# Mutations in a minibinder against phytoene synthase

The starting design was a helical minibinder of 73 residues, modelled against a largely helical surface of phytoene synthase. All structures and binding effects described here were predicted by computation, and none was measured experimentally.

Target sequence: MSVAADTSFTHFTRTAERAANQVISAYSTSFGLACRLLGSRHRQHVRNIYALVRVADELVDGVTAEAGLSYQEQCDALTHFIAETHRAVKLGYSSDLIIHAFAQTARTAGIDDSLIDPFFDSMRMDLGERSEAPAAPLRFDSDAHDGYVHGSAEVVGLMCLRVFMRDENIDDGDAAALEYGASRLGAAFQNINFLRDLADDTTRLGRSYLGTSDHLEDRDRMEWVSTIRAQLADANAVIPMLPRDARAAVRSALALFQALTDRIEQTTVDELYRHRVRVPDAVKAGLAARAVASTWMELHR

Starting binder sequence: GFYHLLFLFQLAPIIRLLERRGGRRARRILRKARRAYRRIRRQYESGDDDEEETARLWFEAIDVFAEFEDLEQ

Predicted starting complex, target first:
């Protein structure tokens, strides 16, 4: 057993990981809670994934415009970020701390272009929505809808799954079931976010995604609630196949999504357009405790 | 309410196990667990419901759960 030498490279990587942690701390309490419940061997890797995703989201959500970049400069910034991510995964290094940390995780967990490319395709679509040029109509046929959901949410869940399962030996059938469950959890999260964000003027893409080009109706809301519940049930079914040290975190996230879905069901469409549905932080902590308790009870069987 | 009792029910056996385990890591976690237990119990008995303070306190308890699980690996 070799003890890894404390090199300039390992020091740089730890520094990059601390930067990733700061991004998570600054931008998300819900995700930070789920990460707290992960076993130590998974925790930093999942943080590295979400930090990359968060920086990419900020890039396309308007931070570049606030910095004074033209639309073309925003597109160039995204192109540069994408190219540097691919280069870093190949080389094992980037001077961009967030990309460097992600690259270590991608190389360790086997996260490749099959997951990275759809994610960045969805970021390009998000940037196109914010164009200052006369808007081309955004039209989501069923293929474009499926591709956007896959890239915007499902692949992040699949990246996390690669981290969780990297030390496990499972057959192809079990791997397929896990991938399906992880994709369903990611899709549920995306659907919840589009419904939560109806009050936000920047949700035009989300309304096209939900199939409501003008205004969501109560029937539509209930159909989405039903879809989300089916997705969460599929995700829940595969949780026992995860390693022990990932189960409580995933159960916590699922419980939060269930709570958000319940609140959306009890919220009129008019209220969804006025106020963002949320779960108080104390309730999030309580749901996490139940997830821990459920995982502990499972171990006593 | 219910969540207060859930946290206390989970912290109590962790405290007992850590008291028996010994070692520097276990003692550090034990101090955190005992502090969280006392503060949550006080909150439950007083009926204080300040959401921000409750969330901070309950997140500290979540950290204890995670640190205990890591110790058991």
């Amino acid at each position: 057993m070799s003890v890894a030498a404390d090199t300039s490279f390992t020091h740089f990587t730890r520094t990059a990981e601390r930067a990733a942690n700061q991004v998570i701390s600054a931008y998300s309490t819900s995700f930070g809670l789920a990460c707290r419940l992960l076993g130590s061997r998974h925790r930093q890797h999942v943080r590295n994934i979400y930090a990359l995703v968060r920086v990419a989201d900020e890039l396309v959500d308007g931070v570049t415009a606030e910095a004074g970049l033209s639309y073309q400069e925003q597109c160039d910034a995204l192109t540069h970020f994408i190219a540097e991510t691919h280069r870093a995964v190949k080389l094992g290094y980037s001077s961009d701390l967030i990309i460097h940390a992600f690259a270590q995780t991608a190389r360790t967990a086997g996260i490749d272009d099959s997951l990275i490319d759809p994610f960045f395709d969805s970021m390009r679509m998000d940037l196109g929505e914010r164009s200052e040029a006369p808007a081309a109509p955004l039209r989501f046929d069923s293929d474009a809808h499926d591709g956007y959901v896959h890239g915007s949410a499902e692949v992040v869940g699949l990246m996390c799954l690669r981290v969780f399962m990297r030390d496990e030996n499972i057959d192809d059938g079990d791997a397929a079931a896990l991938e399906y469950g992880a994709s369903r959890l990611g899709a549920a999260f995306q659907n919840i976010n589009f419904l939560r964000d109806l009050a936000d003027d920047t949700t035009r893409l989300g309304r096209s995604y939900l199939g409501t080009s003008d205004h969501l109706e109560d029937r539509d809301r209930m159909e989405w609630v039903s879809t989300i519940r089916a997705q969460l049930a599929d995700a829940n079914a595969v949780i026992p196949m995860l390693p022990r040290d990932a189960r409580a975190a995933v159960r916590s996230a699922l419980a939060l999504f269930q709570a958000l879905t319940d609140r959306i069901e009890q919220t009129t469409v008019d209220e969804l357009y006025r106020h963002r549905v949320r779960v108080p932080d104390a309730v999030k902590a309580g749901l996490a405790a139940r997830a821990v308790a459920s995982t502990w009870m499972e171990l006593h069987r | 309410g219910f969540y207060h009792l859930l946290f206390l029910f989970q912290l109590a056996p962790i405290i007992r196990l850590l008291e028996r385990r010994g070692g520097r890591r276990a003692r550090r976690i034990l101090r955190k667990a005992r502090r969280a237990y006392r503060r949550i119990r006080r909150q439950y008995e007083s009926g204080d419901d300040d959401e921000e303070e409750t969330a901070r306190l309950w997140f500290e308890a979540i950290d204890v759960f995670a640190e205990f699980e890591d110790l058991e690996q």

The binder met the target through its first and third helices. On helix 1, Tyr3, Leu6, Phe7, Gln10 and Ile14 followed the target helix from Ala285 to Trp296. On helix 3, Ala55, Trp58, Phe59, Ile62 and Phe65 covered the same alanine-rich helix, with Phe59 and Ile62 also reaching target Leu33 and Leu37. Binder Asp63, Glu69 and Asp70 formed salt bridges with target Arg36, Arg244 and Arg43, respectively. Each variant was made from and compared with the reference, the best design up to that point.

1. Computationally, the binder carrying Y3F, W58F and F68Y bound less favorably than the starting design. Binder Phe3 kept target Gly286 but exchanged Arg290 for Val283, while Phe58 covered target Ala282 and Ala285 as tryptophan had. Binder Tyr68 made no lasting contact, and Phe59 stopped resting against target Arg36. These shifts did not identify the cause, and the reference stood.

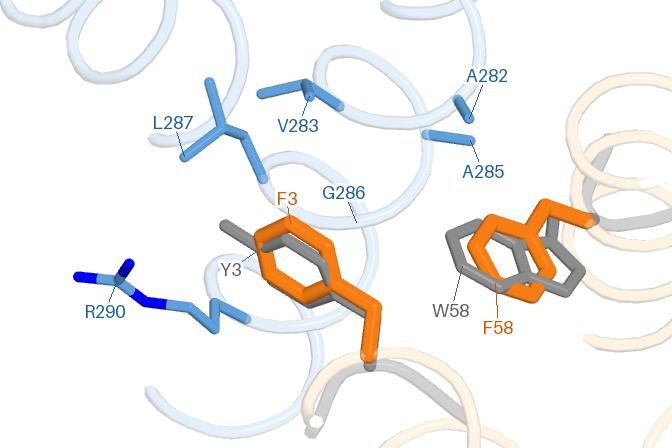
Y3F and W58F near target Ala282, Val283, Ala285, Gly286 and Arg290, with old side chains gray, new ones orange and target residues blue. In every panel, a dashed line is a polar contact in that particular model; some don't hold up in repeat predictions, and the text doesn't count them.

2. With Q10L, W58F and E69N, the predicted hold on the target tightened. Binder Gln10 had hydrogen-bonded to the backbone of target Ala289; leucine instead laid a hydrocarbon side chain across Ala289, Ala293 and Trp296, plausibly a better match for that nonpolar patch. Binder Asn69 replaced the salt bridge to target Arg244 with a hydrogen bond to Trp296, and position 58 kept its partners. No mutation could be credited alone, and all three entered the reference.

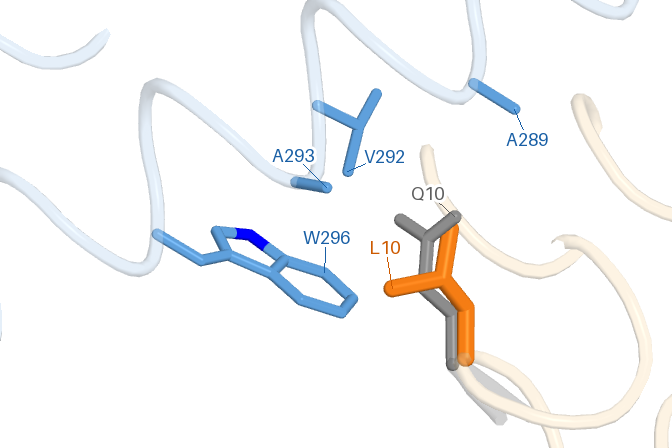
Q10L beside target Ala289, Val292, Ala293 and Trp296.

3. For the L10V, F59A and D63Q variant, the computed strength of binding shrank sharply. No reliable bound arrangement emerged, so only the former contacts offered clues. Valine may have fallen short of target Ala293 and Trp296, alanine removed a ring that had touched target Leu33, Asp281 and Ala285, and glutamine lacked the charge to pair with target Arg36. Their effects could not be separated, and none was retained.

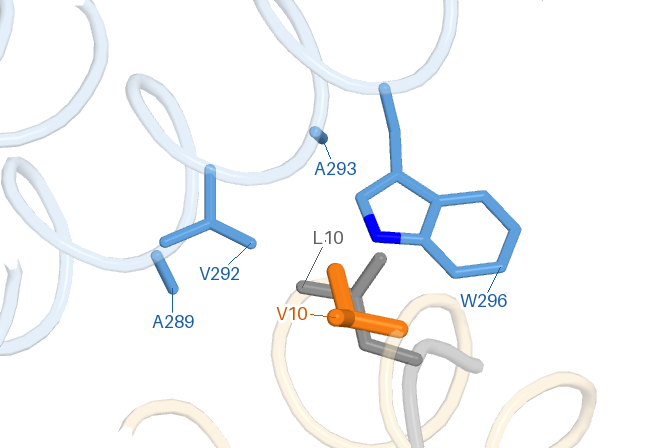
L10V beside target Ala289, Val292, Ala293 and Trp296.

4. In this binder, P13H boosted predicted binding. Proline had made no persistent contact, whereas histidine lay against target Trp296, adding a ring beside an indole already engaged by the binder. Replacing proline also restored a backbone amide hydrogen and may have steadied helix 1. By either route, the gain belonged to this single mutation, which was carried forward.

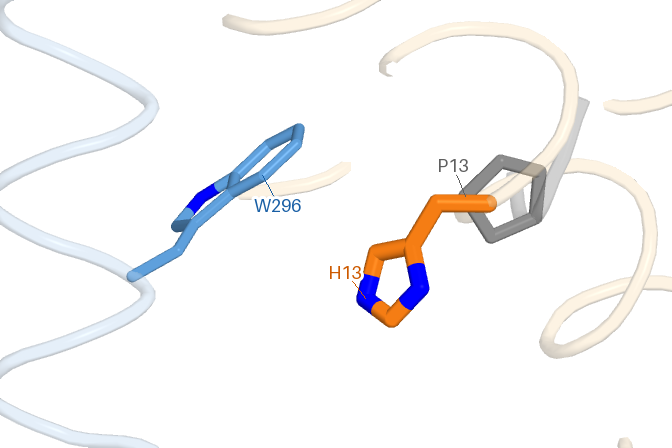
P13H beside target Trp296.

5. The binder carrying Y3F, F59S and Q73N was computed to bind comparably to the reference. Binder Phe3 retained target Val283 and Gly286, suggesting that the tyrosine hydroxyl mattered little. Binder Ser59 gave up packing against target Thr29, Leu33, Asp281 and Ala285 but hydrogen-bonded to Arg36 through both backbone and side chain, perhaps an even exchange. Binder Asp63 lost its packing against that arginine, and Asn73 lost a glancing contact with target Asp245. The reference was kept.

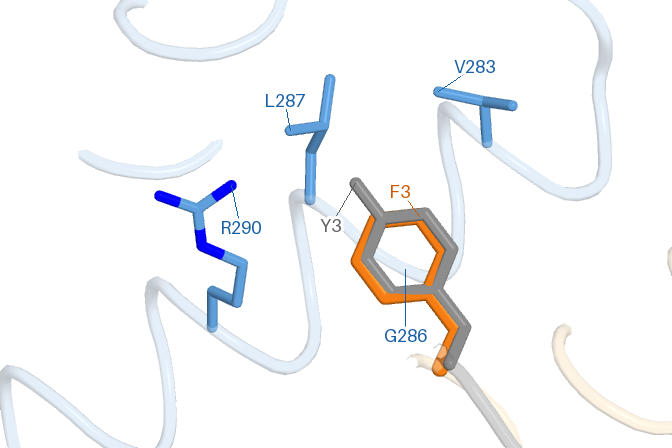
Y3F near target Val283, Gly286, Leu287 and Arg290.

6. With E51L, A55L and F58L, the modelled hold loosened greatly, and the binder could not be placed with confidence. In the reference, binder Glu51 hydrogen-bonded to the backbone of target Asp281, binder Ala55 sat against target Asp281 and Ala282, and binder Phe58 covered target Ala282 and Ala285. The leucines removed a hydrogen-bonding group, added bulk where space was probably scarce, and replaced a flat ring. Any of these could have contributed, and the variant was discarded.

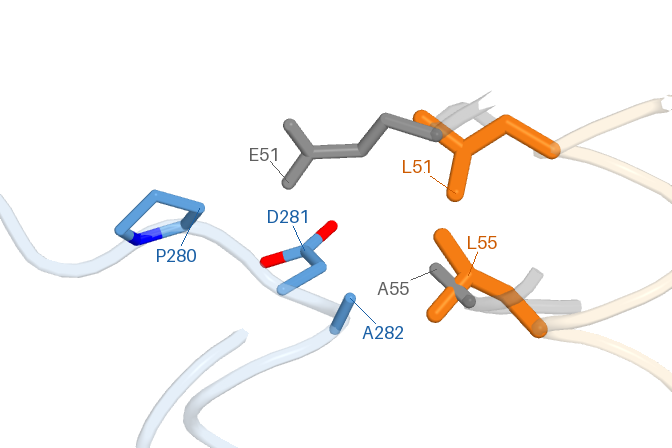
A55L and E51L near target Pro280, Asp281 and Ala282.

7. For the L6P, F58L and Q73R variant, the expected strength of binding fell steeply, again without a dependable complex. Binder Leu6 had rested on target Ala289 and Arg290, and proline could have both removed that packing and distorted helix 1. F58L had now appeared in two severe losses, though never alone. Binder Gln73 had only grazed target Asp245, making its replacement a less likely cause. The reference remained.

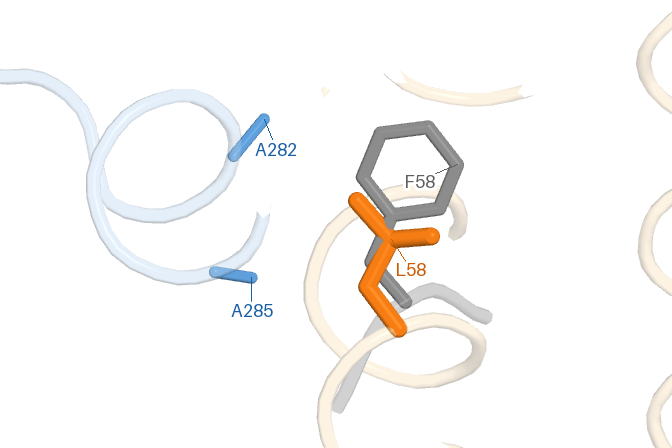
F58L beside target Ala282 and Ala285.

8. On its own, L6A greatly reduced predicted binding. Alanine no longer reached target Ala289 and Arg290. Elsewhere, binder Leu10 lost target Ala293 and binder Ala55 lost target Ala282, although binder Phe65 gained target Ala289. Because alanine suits helices well, the loss pointed to missing side-chain bulk, with leucine apparently helping to seat both binder helices. Leu6 was retained.

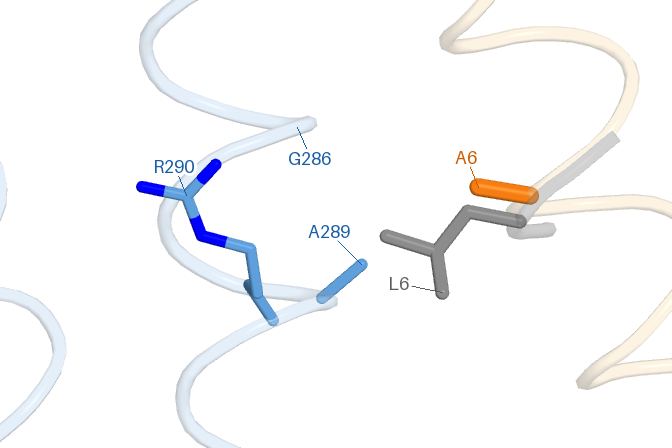
L6A near target Gly286, Ala289 and Arg290.

9. Computationally, the binder carrying Y3F, F9A and Q73N bound about as well as the reference. The ring at binder position 3 still lay against target Val283 and Gly286, and Asn73 brushed target Asp245 as glutamine had. Neither residue at position 9 engaged the target steadily, which probably explained why shortening it was tolerated. None of the mutations was adopted here.

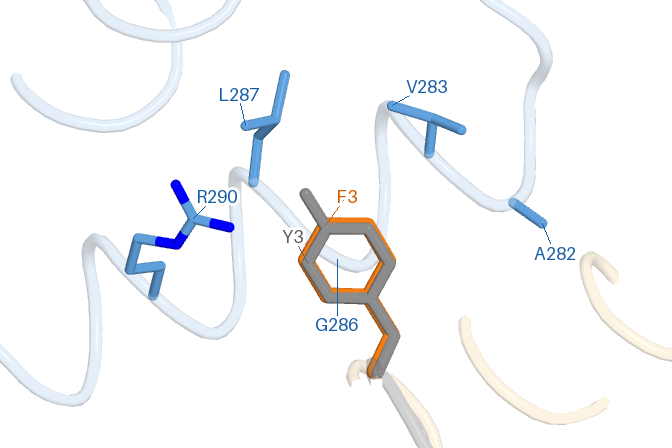
Y3F near target Ala282, Val283, Gly286 and Arg290.

10. With F58Y, F65M and A66P, the predicted hold weakened markedly. Binder Tyr58 kept target Ala282 and Ala285, although nearby binder Thr54 lost its contact with the former. Binder Met65 stayed on target Val292 but gave up Trp296. Binder Pro66 pressed more closely on target Arg36 than alanine had, yet a proline here may have disrupted helix 3. The causes remained entangled, and the variant was set aside.

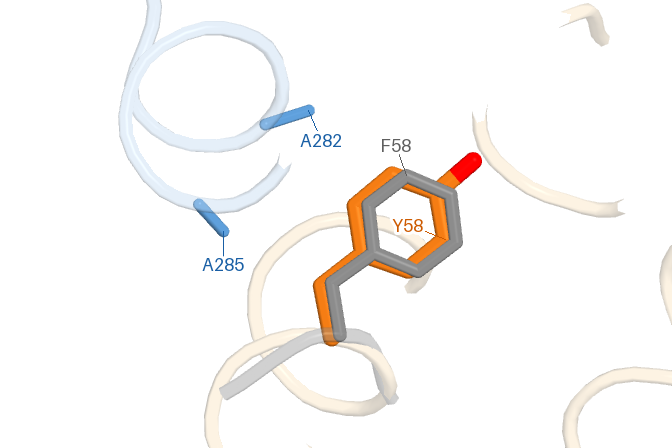
F58Y beside target Ala282 and Ala285.

11. For the F59S, E72M and Q73N variant, the computed strength of binding persisted at about the same level. Binder Ser59 again exchanged aromatic packing for hydrogen bonds to target Arg36, while binder Asp63 lost its packing there. Binder Met72 found no steady partner, and Asn73 only skimmed target Arg244 and Asp245, suggesting that the end of the chain contributed little. The reference was unchanged.

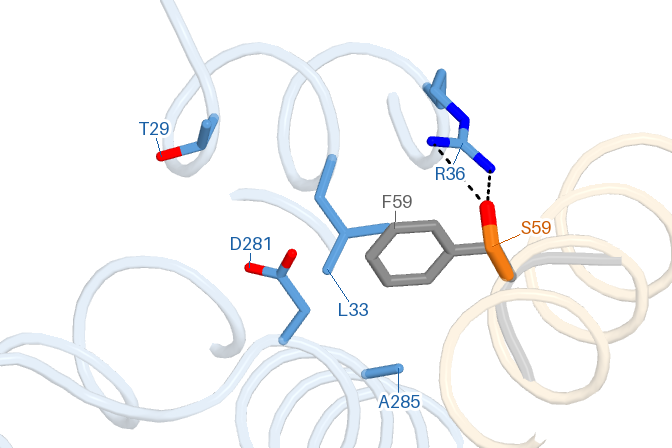
F59S among target Thr29, Leu33, Arg36, Asp281 and Ala285.

12. In this binder, L57R did not appreciably alter predicted binding. Neither leucine nor arginine made sustained contact with the target, so the new charge presumably lay outside the binding face of helix 3. The reference kept its leucine.

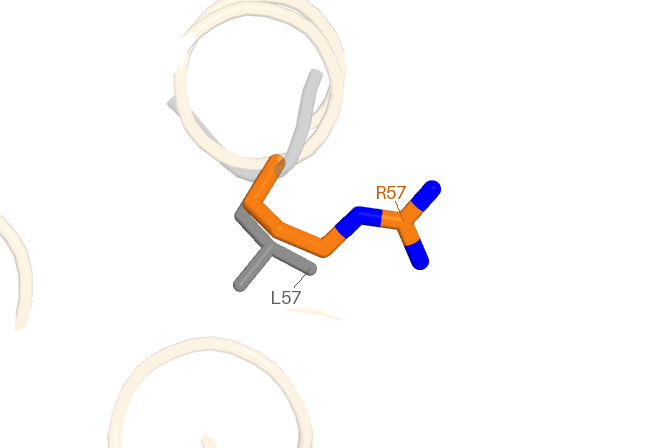
L57R, with no target residue near enough to be drawn.

13. The binder carrying F2Y, F9A and F59S was computed to bind more favorably than the reference. Binder Tyr2 gained a faint contact with target Arg290, and position 9 remained uninvolved. Binder Ser59 once more hydrogen-bonded to target Arg36, while binder Asp63 lost its packing there but kept the salt bridge. Since F9A and F59S had each appeared in neutral variants, F2Y or the combination may have been responsible, though so light a contact hardly explained the gain. All three were carried forward.

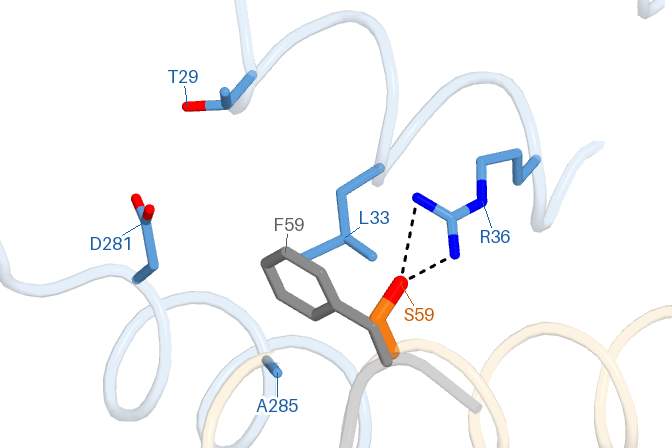
F59S among target Thr29, Leu33, Arg36, Asp281 and Ala285.

14. With Y3W, the modelled hold on the target was essentially unchanged. The larger ring stayed over target Gly286, leaving Val283 and reaching Leu287 and Arg290. Glycine leaves an open patch on a helix, which apparently accommodated different aromatic rings about equally. Tyrosine stayed in the reference.

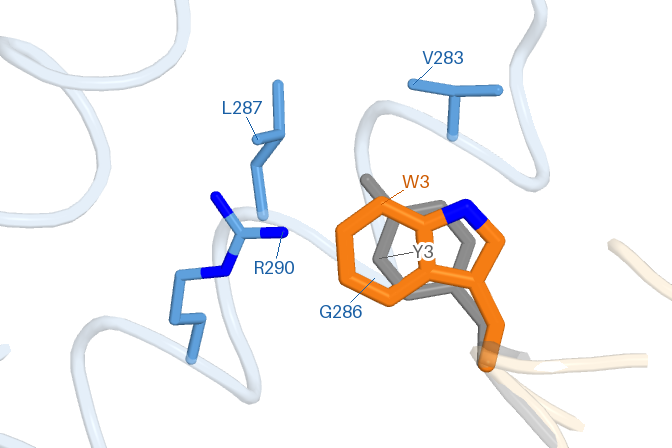
Y3W near target Val283, Gly286, Leu287 and Arg290.

15. For the I62M, F65Y and F68Y variant, the predicted strength of binding dropped substantially. Binder Met62 lost target Leu37, which binder Tyr65 now touched, and Tyr68 only grazed target Trp296, where phenylalanine had packed. Binder Ser59 also lost its hydrogen bonds to target Arg36, and binder Leu10 lost target Ala293. A flexible chain and added hydroxyls may have unsettled a closely fitted nonpolar cluster, but no single cause was isolated. The variant was not kept.

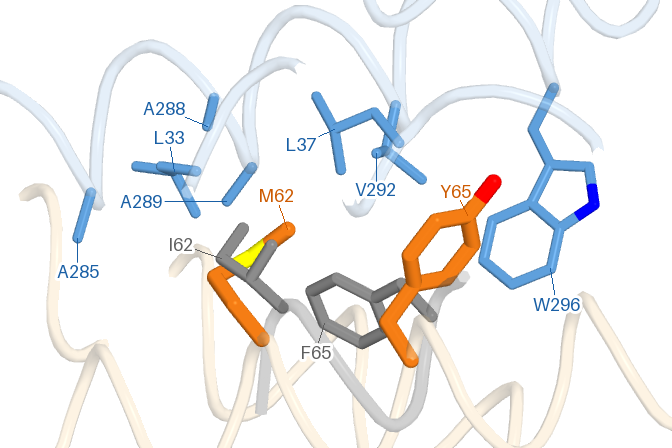
I62M and F65Y near target Leu33, Leu37, Ala288, Ala289, Val292 and Trp296.

The best design overall was variant 13, which carried F2Y, F9A, Q10L, P13H, W58F, F59S and E69N. It was predicted to bind far better than the starting design, through a confidently modelled interface.

Final binder sequence: GYYHLLFLALLAHIIRLLERRGGRRARRILRKARRAYRRIRRQYESGDDDEEETARLFSEAIDVFAEFNDLEQ

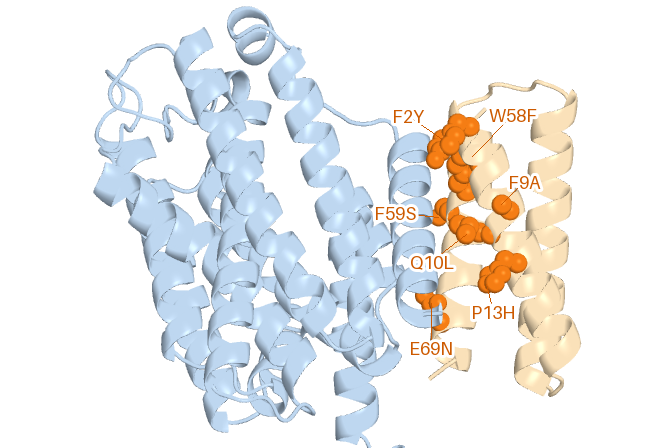
The whole final complex, with the target pale blue, the binder pale orange and side chains that differ from the start as orange spheres.

The predictions favored close nonpolar coverage of the target helix from Ala282 to Trp296. On binder helix 1, this meant an aromatic ring at position 3, Phe7, Leu10 and especially Leu6, with His13 against target Trp296. On helix 3, the best design had a small Ala55, Phe58, a branched Ile62, and Phe65 and Phe68 beside that same tryptophan. Polar binder residues bordered this patch: Glu51 met the target backbone, Ser59 and Asp63 met target Arg36, Asn69 met target Trp296, and Asp70 met target Arg43. Binder position 59 also accepted phenylalanine, and positions 9, 57, 72 and 73 tolerated change. The clearest thing to avoid was shortening Leu6 to alanine. Combined mutations also argued, less certainly, against new prolines in the contact helices, leucine at position 58, tyrosine at 68, and replacement of Ile62 or Phe65.